Mutating a nanobody against the primase subunit PriX

The target is PriX, the noncatalytic subunit of DNA primase from Thermoprotei: MSEEKDVLKDLLMNCSNDYNEKCIEVIDRFLEEVKEKISVKVKVKIDVRERYKWVEKIIDKGLPDGRKRFILKVLTPYLVNVLSLSDEEAFERLKEFIDNSCKNFNNCEKIYDSWLRGDIRRVRSKGLKPSKLDNLDEDLKEIIRKIIS

The starting nanobody, numbered sequentially along its chain, is: QVQLVESGGGSVQAGGSLRLSCAASGQTLSNFIVGWFRQAPGKEREGVAALLDLIDLTYYADSVKGRFTVSLDNAKNTVYLQMNSLKPEDTALYYCAAINVLALMGRKPPGFNYWGQGTQVTVSA

Computed backbone of the complex, before any changes:
Amino acid sequence: MSEEKDVLKDLLMNCSNDYNEKCIEVIDRFLEEVKEKISVKVKVKIDVRERYKWVEKIIDKGLPDGRKRFILKVLTPYLVNVLSLSDEEAFERLKEFIDNSCKNFNNCEKIYDSWLRGDIRRVRSKGLKPSKLDNLDEDLKEIIRKIIS
Amino acid sequence: QVQLVESGGGSVQAGGSLRLSCAASGQTLSNFIVGWFRQAPGKEREGVAALLDLIDLTYYADSVKGRFTVSLDNAKNTVYLQMNSLKPEDTALYYCAAINVLALMGRKPPGFNYWGQGTQVTVSA
């Protein structure tokens, strides 16, 4: 009976140089051994994306008020600990949200880059998860519900 | 598409430790099989460790088992090879390489098609 570690060994041995008949055989065996686990993990990521669609909508639209509270409680935890983005990828998505808030709602007060990078480090080190929409302050919750409706 | 950059190589005395890094840009490495390979002068390249973080799968060659550890830091999108109890026989040029797992599920699966430039490890007696 094959073990999953044996197929990783065979991939390293046979698929590092040329794509050949032996490598194809090893890839087929690898897929037979692990395809169900991989498919489950992909499906779980789709479910997570559906659950957090409202967050993506707020990134695209921005907010007229409450940007820092949203960043601290929802957005940075989502980017870092749900999407598992690198520090720079997370920083770029935070900037996108800030830019859209300015563009779409004239909410253009400066949020310093150092504050954003500090929040990324805080969230990553503590493993913080996003707050649920229903747990946010009532004024912020009402603003968000209006945008995502 | 992913770009891989190794670092952390150097010279160390036998019994010492080094940590190699394989930093990626473009895509997250959690969906990739990442392999560490080494090639000493006059020898064939050999795979020494591999990781598929998506399903918590690892492999180590017998020659390094118990001494080397592969891990992924998702935050930094970086795979590490921690090398302890180094021996002169570990002297080699070390490469990281990757295969996108979802590409393996496609009609024309690749082999290891993303490679770093390599980082030299030298272990003196």

Every structure and outcome here comes from computed predictions of the interface, not from measurement.

(1) We begin with K108E in the binder's CDR3, which is predicted to be harmless but no improvement. Neither lysine nor glutamate keeps a steady contact with the target, which probably explains why reversing the charge matters so little. The starting sequence remains our working design.

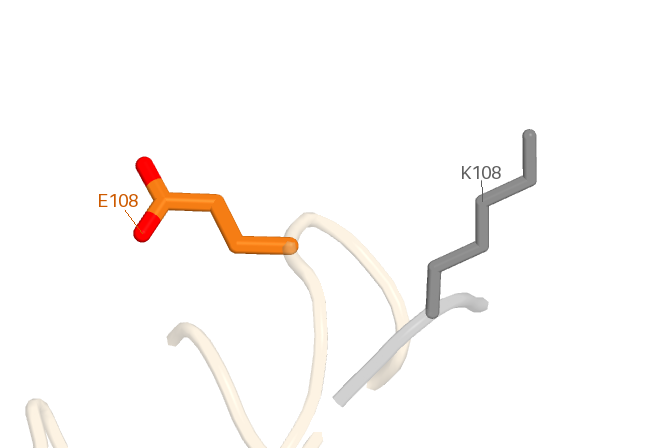
K108E, with no target residue near enough to draw; in the close-ups, old side chains are gray, new ones orange and target residues blue. Each close-up shows one of several predicted models, with close polar atoms joined by dashes; the text follows the consensus of the predictions, so the two can differ.

(2) The next variant pairs G35R in CDR1 with L102F in CDR3, and predicted binding is weaker. In the working design, Gly35 just grazes the target's Leu12, and Leu102 rests against the target's Val42. The variant cannot be placed reliably on PriX. Both mutations add bulk, so crowding is plausible, but we cannot say which is responsible. We keep neither.

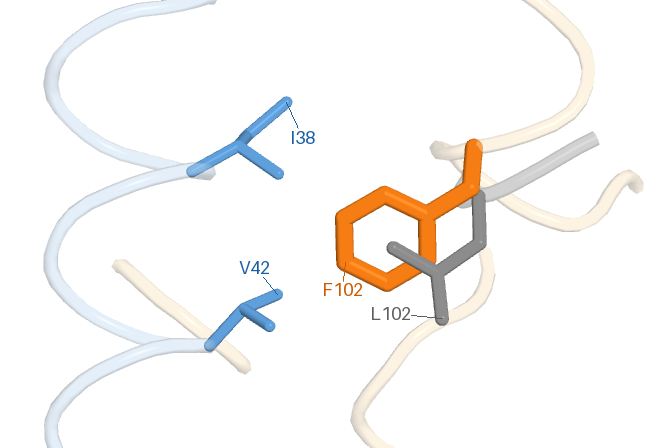
L102F, overlaid on the earlier pose beside target Ile38 and Val42.

(3) F112L, in CDR3, gives a predicted loss. Phe112 lies against the target's Leu11, Leu12, Cys15 and Ser16, with a hydrogen bond between its backbone and that of Cys15. Leucine holds none of these contacts, and the binder shifts. Some new packing appears elsewhere, but framework Arg45 loses its hydrogen bonds to the target's Ser16 and Asn17. Being hydrophobic is apparently not enough here, and Phe112 stays.

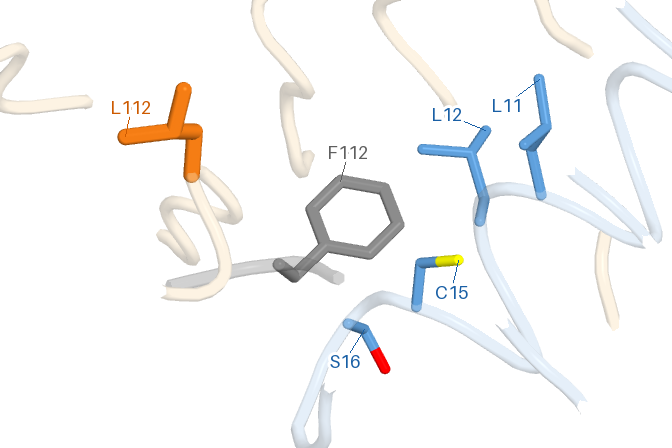
F112L with target Leu11, Leu12, Cys15 and Ser16.

(4) With Y59W in CDR2, predicted affinity is about the same. Tyrosine sits against the target's Leu8, Lys9 and Leu12, and tryptophan covers these while also reaching Lys5. Either ring seems to suit this surface of leucines and long lysine side chains. The extra reach brings no evident benefit, so we retain Tyr59.

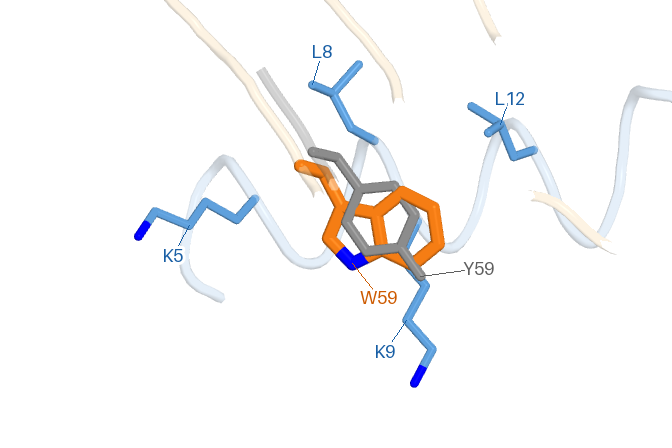
Y59W with target Lys5, Leu8, Lys9 and Leu12.

(5) Back in CDR3, P110N is predicted to be helpful. Asparagine, like proline before it, only brushes the target's Tyr19 and Ile27. The difference appears next door, where the binder's Pro109 now packs against Tyr19. Replacing the second of two consecutive prolines may give the loop enough freedom to settle onto that ring. This variant becomes the working design.

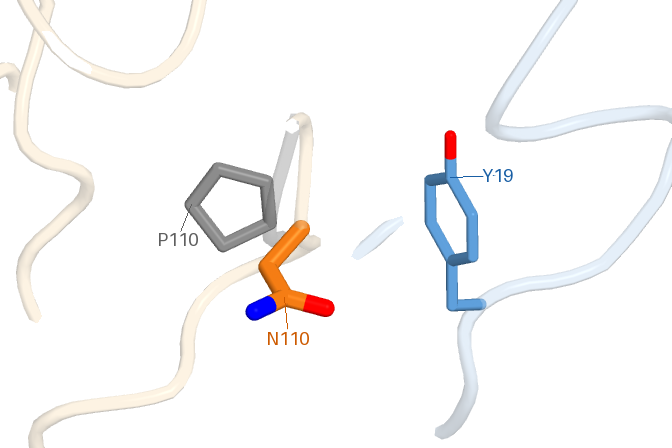
P110N beside target Tyr19.

(6) Combining S30E in CDR1 with G111L in CDR3 lowers predicted affinity. Glu30 forms a salt bridge with the target's Lys45, which serine scarcely reached. Leu111, however, gives up glycine's light contacts with the target's Cys15, Tyr19 and Cys23, and the binder's Phe112 stops packing on Cys15. A disturbed loop may outweigh the new charge pair, although this variant does not separate the two effects. Both mutations are dropped.

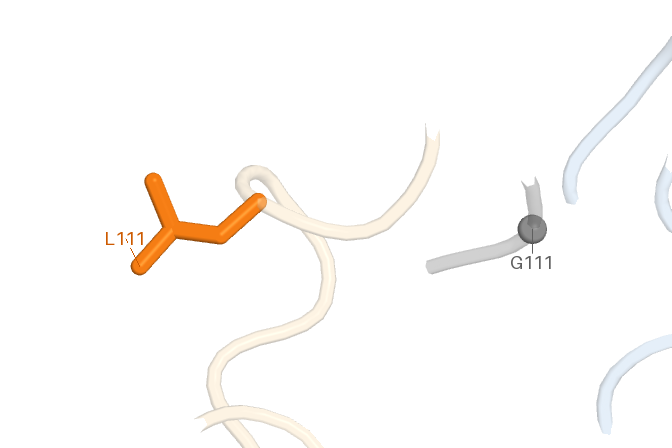
G111L, with the old binder overlaid on the new pose and no target residue near enough to draw.

(7) L54W in CDR2, together with F112Y in CDR3, brings a large predicted loss. Leu54 had been resting on the target's Ile38 and Lys41, and Phe112 on the target's Leu12, Cys15 and Ser16. No dependable arrangement emerges for the variant. Either the bulky tryptophan or the added hydroxyl might fit poorly, but we cannot assign the blame, and the working design stands.

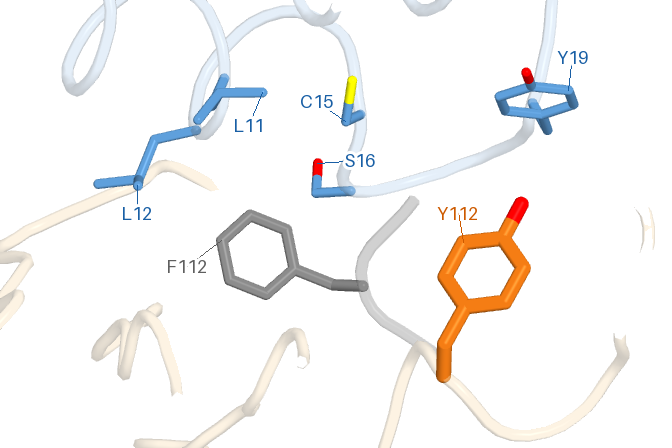
F112Y, overlaid on the earlier pose among target Leu11, Leu12, Cys15, Ser16 and Tyr19.

(8) The CDR2 variant Y59R is expected to be a much weaker binder. Its position on the target is uncertain, so we can reason only from the tyrosine's contacts with target Leu8, Lys9 and Leu12. Arginine removes an aromatic face from the leucines and could bring positive charge near the lysine. Since tryptophan is tolerated, a ring seems the better match, and Tyr59 remains.

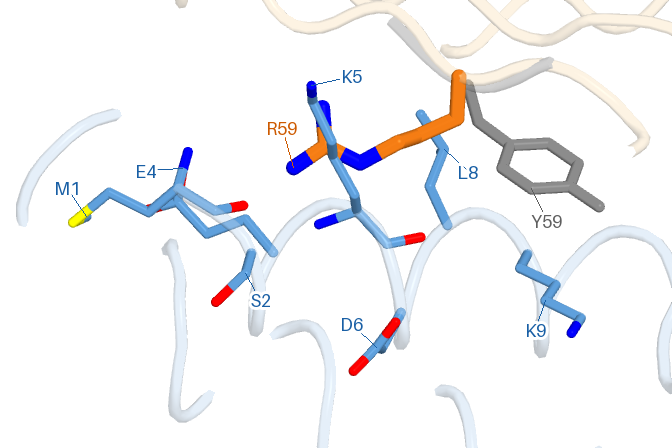
Y59R, overlaid on the earlier pose near the target's N-terminal residues, including Glu4, Lys5, Leu8 and Lys9.

(9) For F112H in CDR3, predicted binding is far weaker. Phenylalanine's packing around the target's Leu12, Cys15 and Ser16, and its backbone bond to Cys15, give way to a complex that cannot be modelled with confidence. Histidine is aromatic, but smaller and more polar. Taken with F112L, this suggests that the site favors a side chain both flat and nonpolar. We keep Phe112.

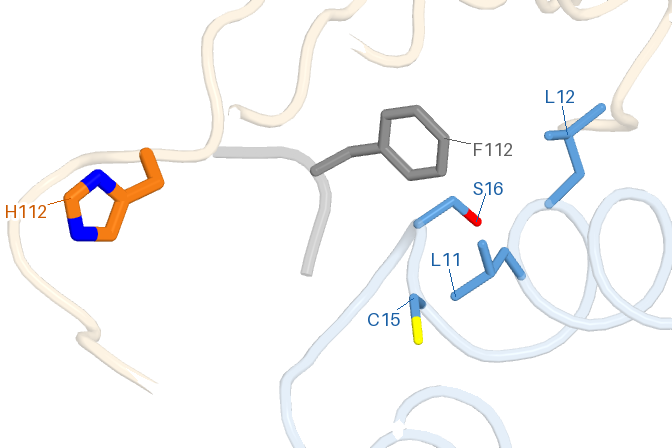
F112H, overlaid on the earlier pose with target Leu11, Leu12, Cys15 and Ser16.

(10) Two adjacent CDR2 mutations, L57W and T58V, produce a predicted gain. Leu57 touched the target's Glu4 and Leu8, whereas Trp57 spans Glu3, Lys5 and Val7 near the target's N terminus and its helical residues Phe30, Glu33, Val34 and Lys37. Thr58 only skimmed target Lys5 and Leu8, while Val58 packs against target Ser2 and Glu4 and forms backbone-to-backbone hydrogen bonds with Glu3 and Lys5. The binder's Asp56 and Tyr60 add backbone bonds to this same stretch, and its Leu52 meets target Phe30, although its Ile55 and Val101 lose touch with target Ile38. The broad indole may bridge two parts of PriX while valine, which favors extended backbones, supports strand-like pairing. Neither mutation can take the credit alone, and both join the working design.

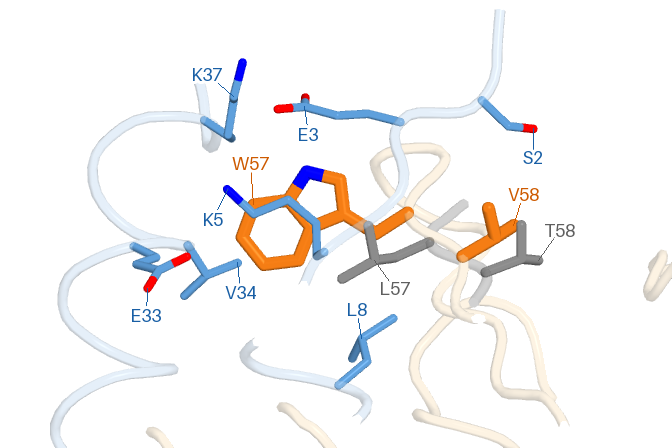
L57W and T58V with target Ser2, Glu3, Lys5, Leu8, Glu33, Val34 and Lys37.

(11) In CDR1, I33V leaves predicted binding essentially unchanged. Valine preserves isoleucine's contacts with the target's Leu8 and Phe30 and adds Leu11, so either branched side chain appears adequate for this nonpolar patch. In CDR3, Leu102 gains target Val42, Leu104 gains target Leu31 and a backbone hydrogen bond to Arg49, and Met105 loses target Ile38. With no net advantage, Ile33 stays.

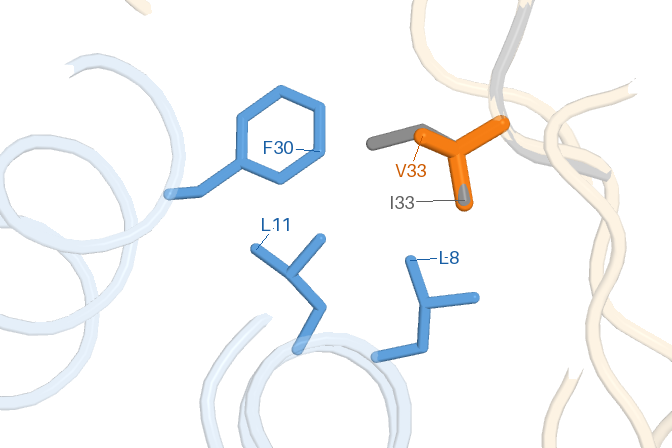
I33V with target Leu8, Leu11 and Phe30, the old binder overlaid on the new pose.

(12) G111T, in CDR3, is predicted to be harmful. Glycine lies lightly against the target's Cys15, Tyr19 and Cys23, but threonine finds no lasting contact, and the binder moves. Despite fresh packing elsewhere, the binder's Phe37 and Arg45 lose their hold on target Ser16, and its Ala50 leaves target Leu12. A branched side chain may not fit this part of the loop, and we set the mutation aside.

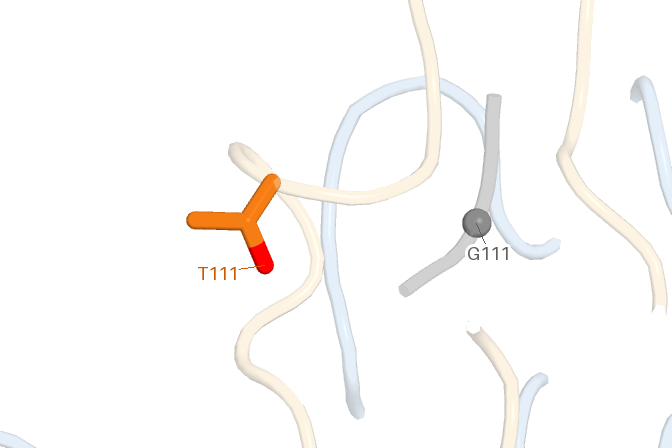
G111T, with the old binder overlaid on the new pose and no target residue within drawing range.

(13) With L52M and Y59F, both in CDR2, predicted affinity is lower. Met52 keeps leucine's contact with the target's Phe30 and extends to Val34. Phe59 meets target Leu8, Lys9 and Leu12 just as tyrosine does. The binder's Val101 loses its packing on Phe30, but otherwise the contacts do little to explain the result. Neither mutation is carried forward.

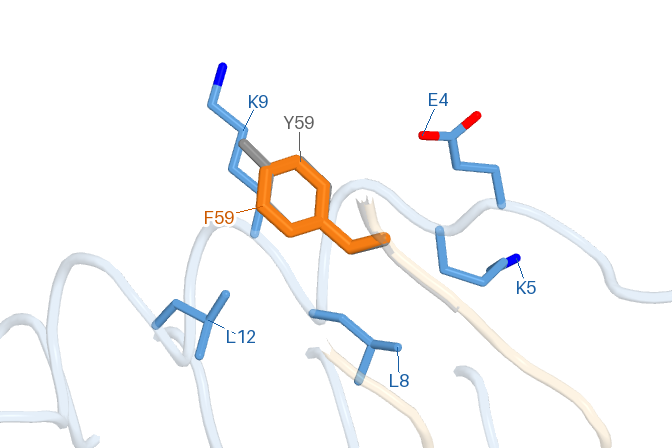
Y59F with target Glu4, Lys5, Leu8, Lys9 and Leu12, the old binder overlaid on the new pose.

(14) The CDR2 variant I55V is expected to be a stronger binder. Valine is one carbon smaller than isoleucine and rests on the same target residues, Val34 and Lys37. Over in CDR3, Leu102 picks up target Val42, Leu104 picks up target Leu31 and a backbone bond to Arg49, and Met105 leaves target Ile38. Those same changes accompany I33V without a predicted gain, so contacts alone do not account for this one. I55V enters the working design.

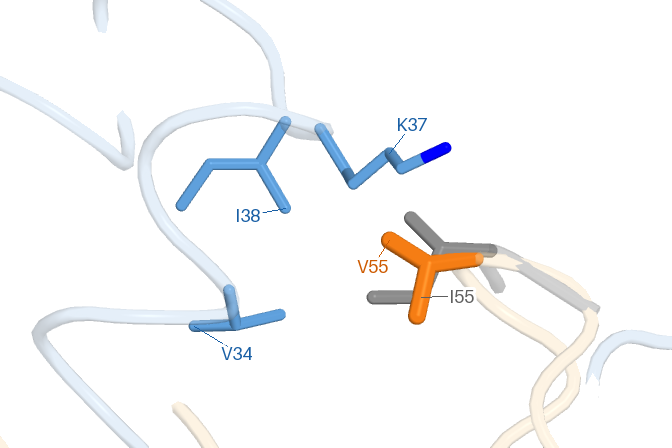
I55V with target Val34, Lys37 and Ile38, the old binder overlaid on the new pose.

(15) G111A adds a methyl group in CDR3, and the result is a predicted loss. Alanine packs against the target's Cys15, which glycine only grazed, and the binder's Ile33 and Met105 also gain packing. But its Arg45 loses the bond to the backbone of target Ser16, while its Leu102 and Leu104 come away from target Val42 and Leu31, respectively. Given the threonine and leucine variants, the loop probably depends on glycine's small size or backbone freedom. Gly111 stays.

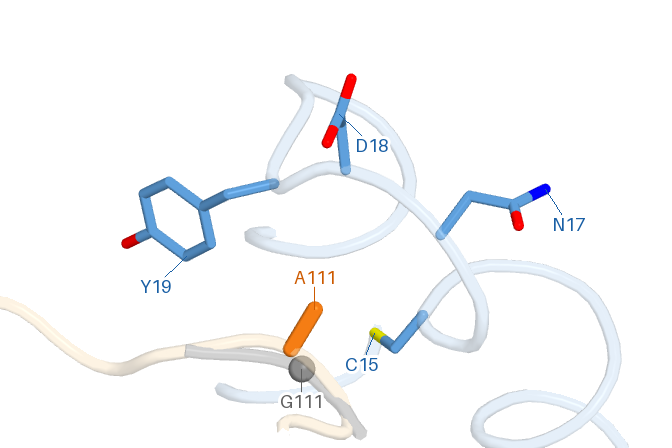
G111A with target Cys15, Asn17, Asp18 and Tyr19, the old binder overlaid on the new pose.

The best design overall is variant 14, carrying I55V, L57W, T58V and P110N. Its predicted binding is far stronger than that of the starting nanobody, and its interface is modelled with moderate confidence.

Its sequence is: QVQLVESGGGSVQAGGSLRLSCAASGQTLSNFIVGWFRQAPGKEREGVAALLDLVDWVYYADSVKGRFTVSLDNAKNTVYLQMNSLKPEDTALYYCAAINVLALMGRKPNGFNYWGQGTQVTVSA

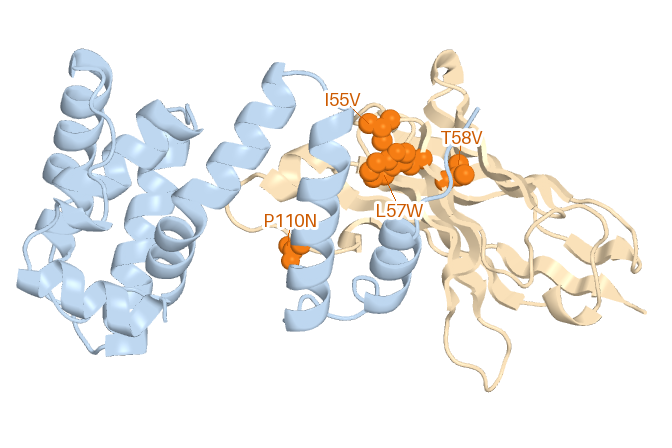
The final complex, with PriX pale blue, the nanobody pale orange and the side chains introduced by I55V, L57W, T58V and P110N as orange spheres.

So what does PriX want from a binder? The predictions favor nonpolar side chains over its helical surface, around Leu8, Leu12, Phe30 and Val34, together with backbone hydrogen bonds to its N terminus and to Cys15. In the binder's CDR2, that means a compact valine at 55, the combination of Trp57 and Val58, and an aromatic ring at 59, where tyrosine and tryptophan serve about equally.

In CDR3, the predictions favor phenylalanine at 112, glycine at 111 and asparagine over proline at 110. The binder's Leu102, Leu104 and Met105 extend the hydrophobic contact, while framework Phe37 and Arg45 hold the region around target Ser16. The binder's Lys108, though replaceable at the start, ends up in a salt bridge with target Glu96, so that early tolerance may no longer apply.

The changes to avoid, on these predictions, are a side chain at binder position 111, leucine or histidine at 112, and arginine at 59. An added contact is also no guarantee of a predicted gain, particularly when existing contacts around the target's Cys15 and Ser16 are given up in exchange.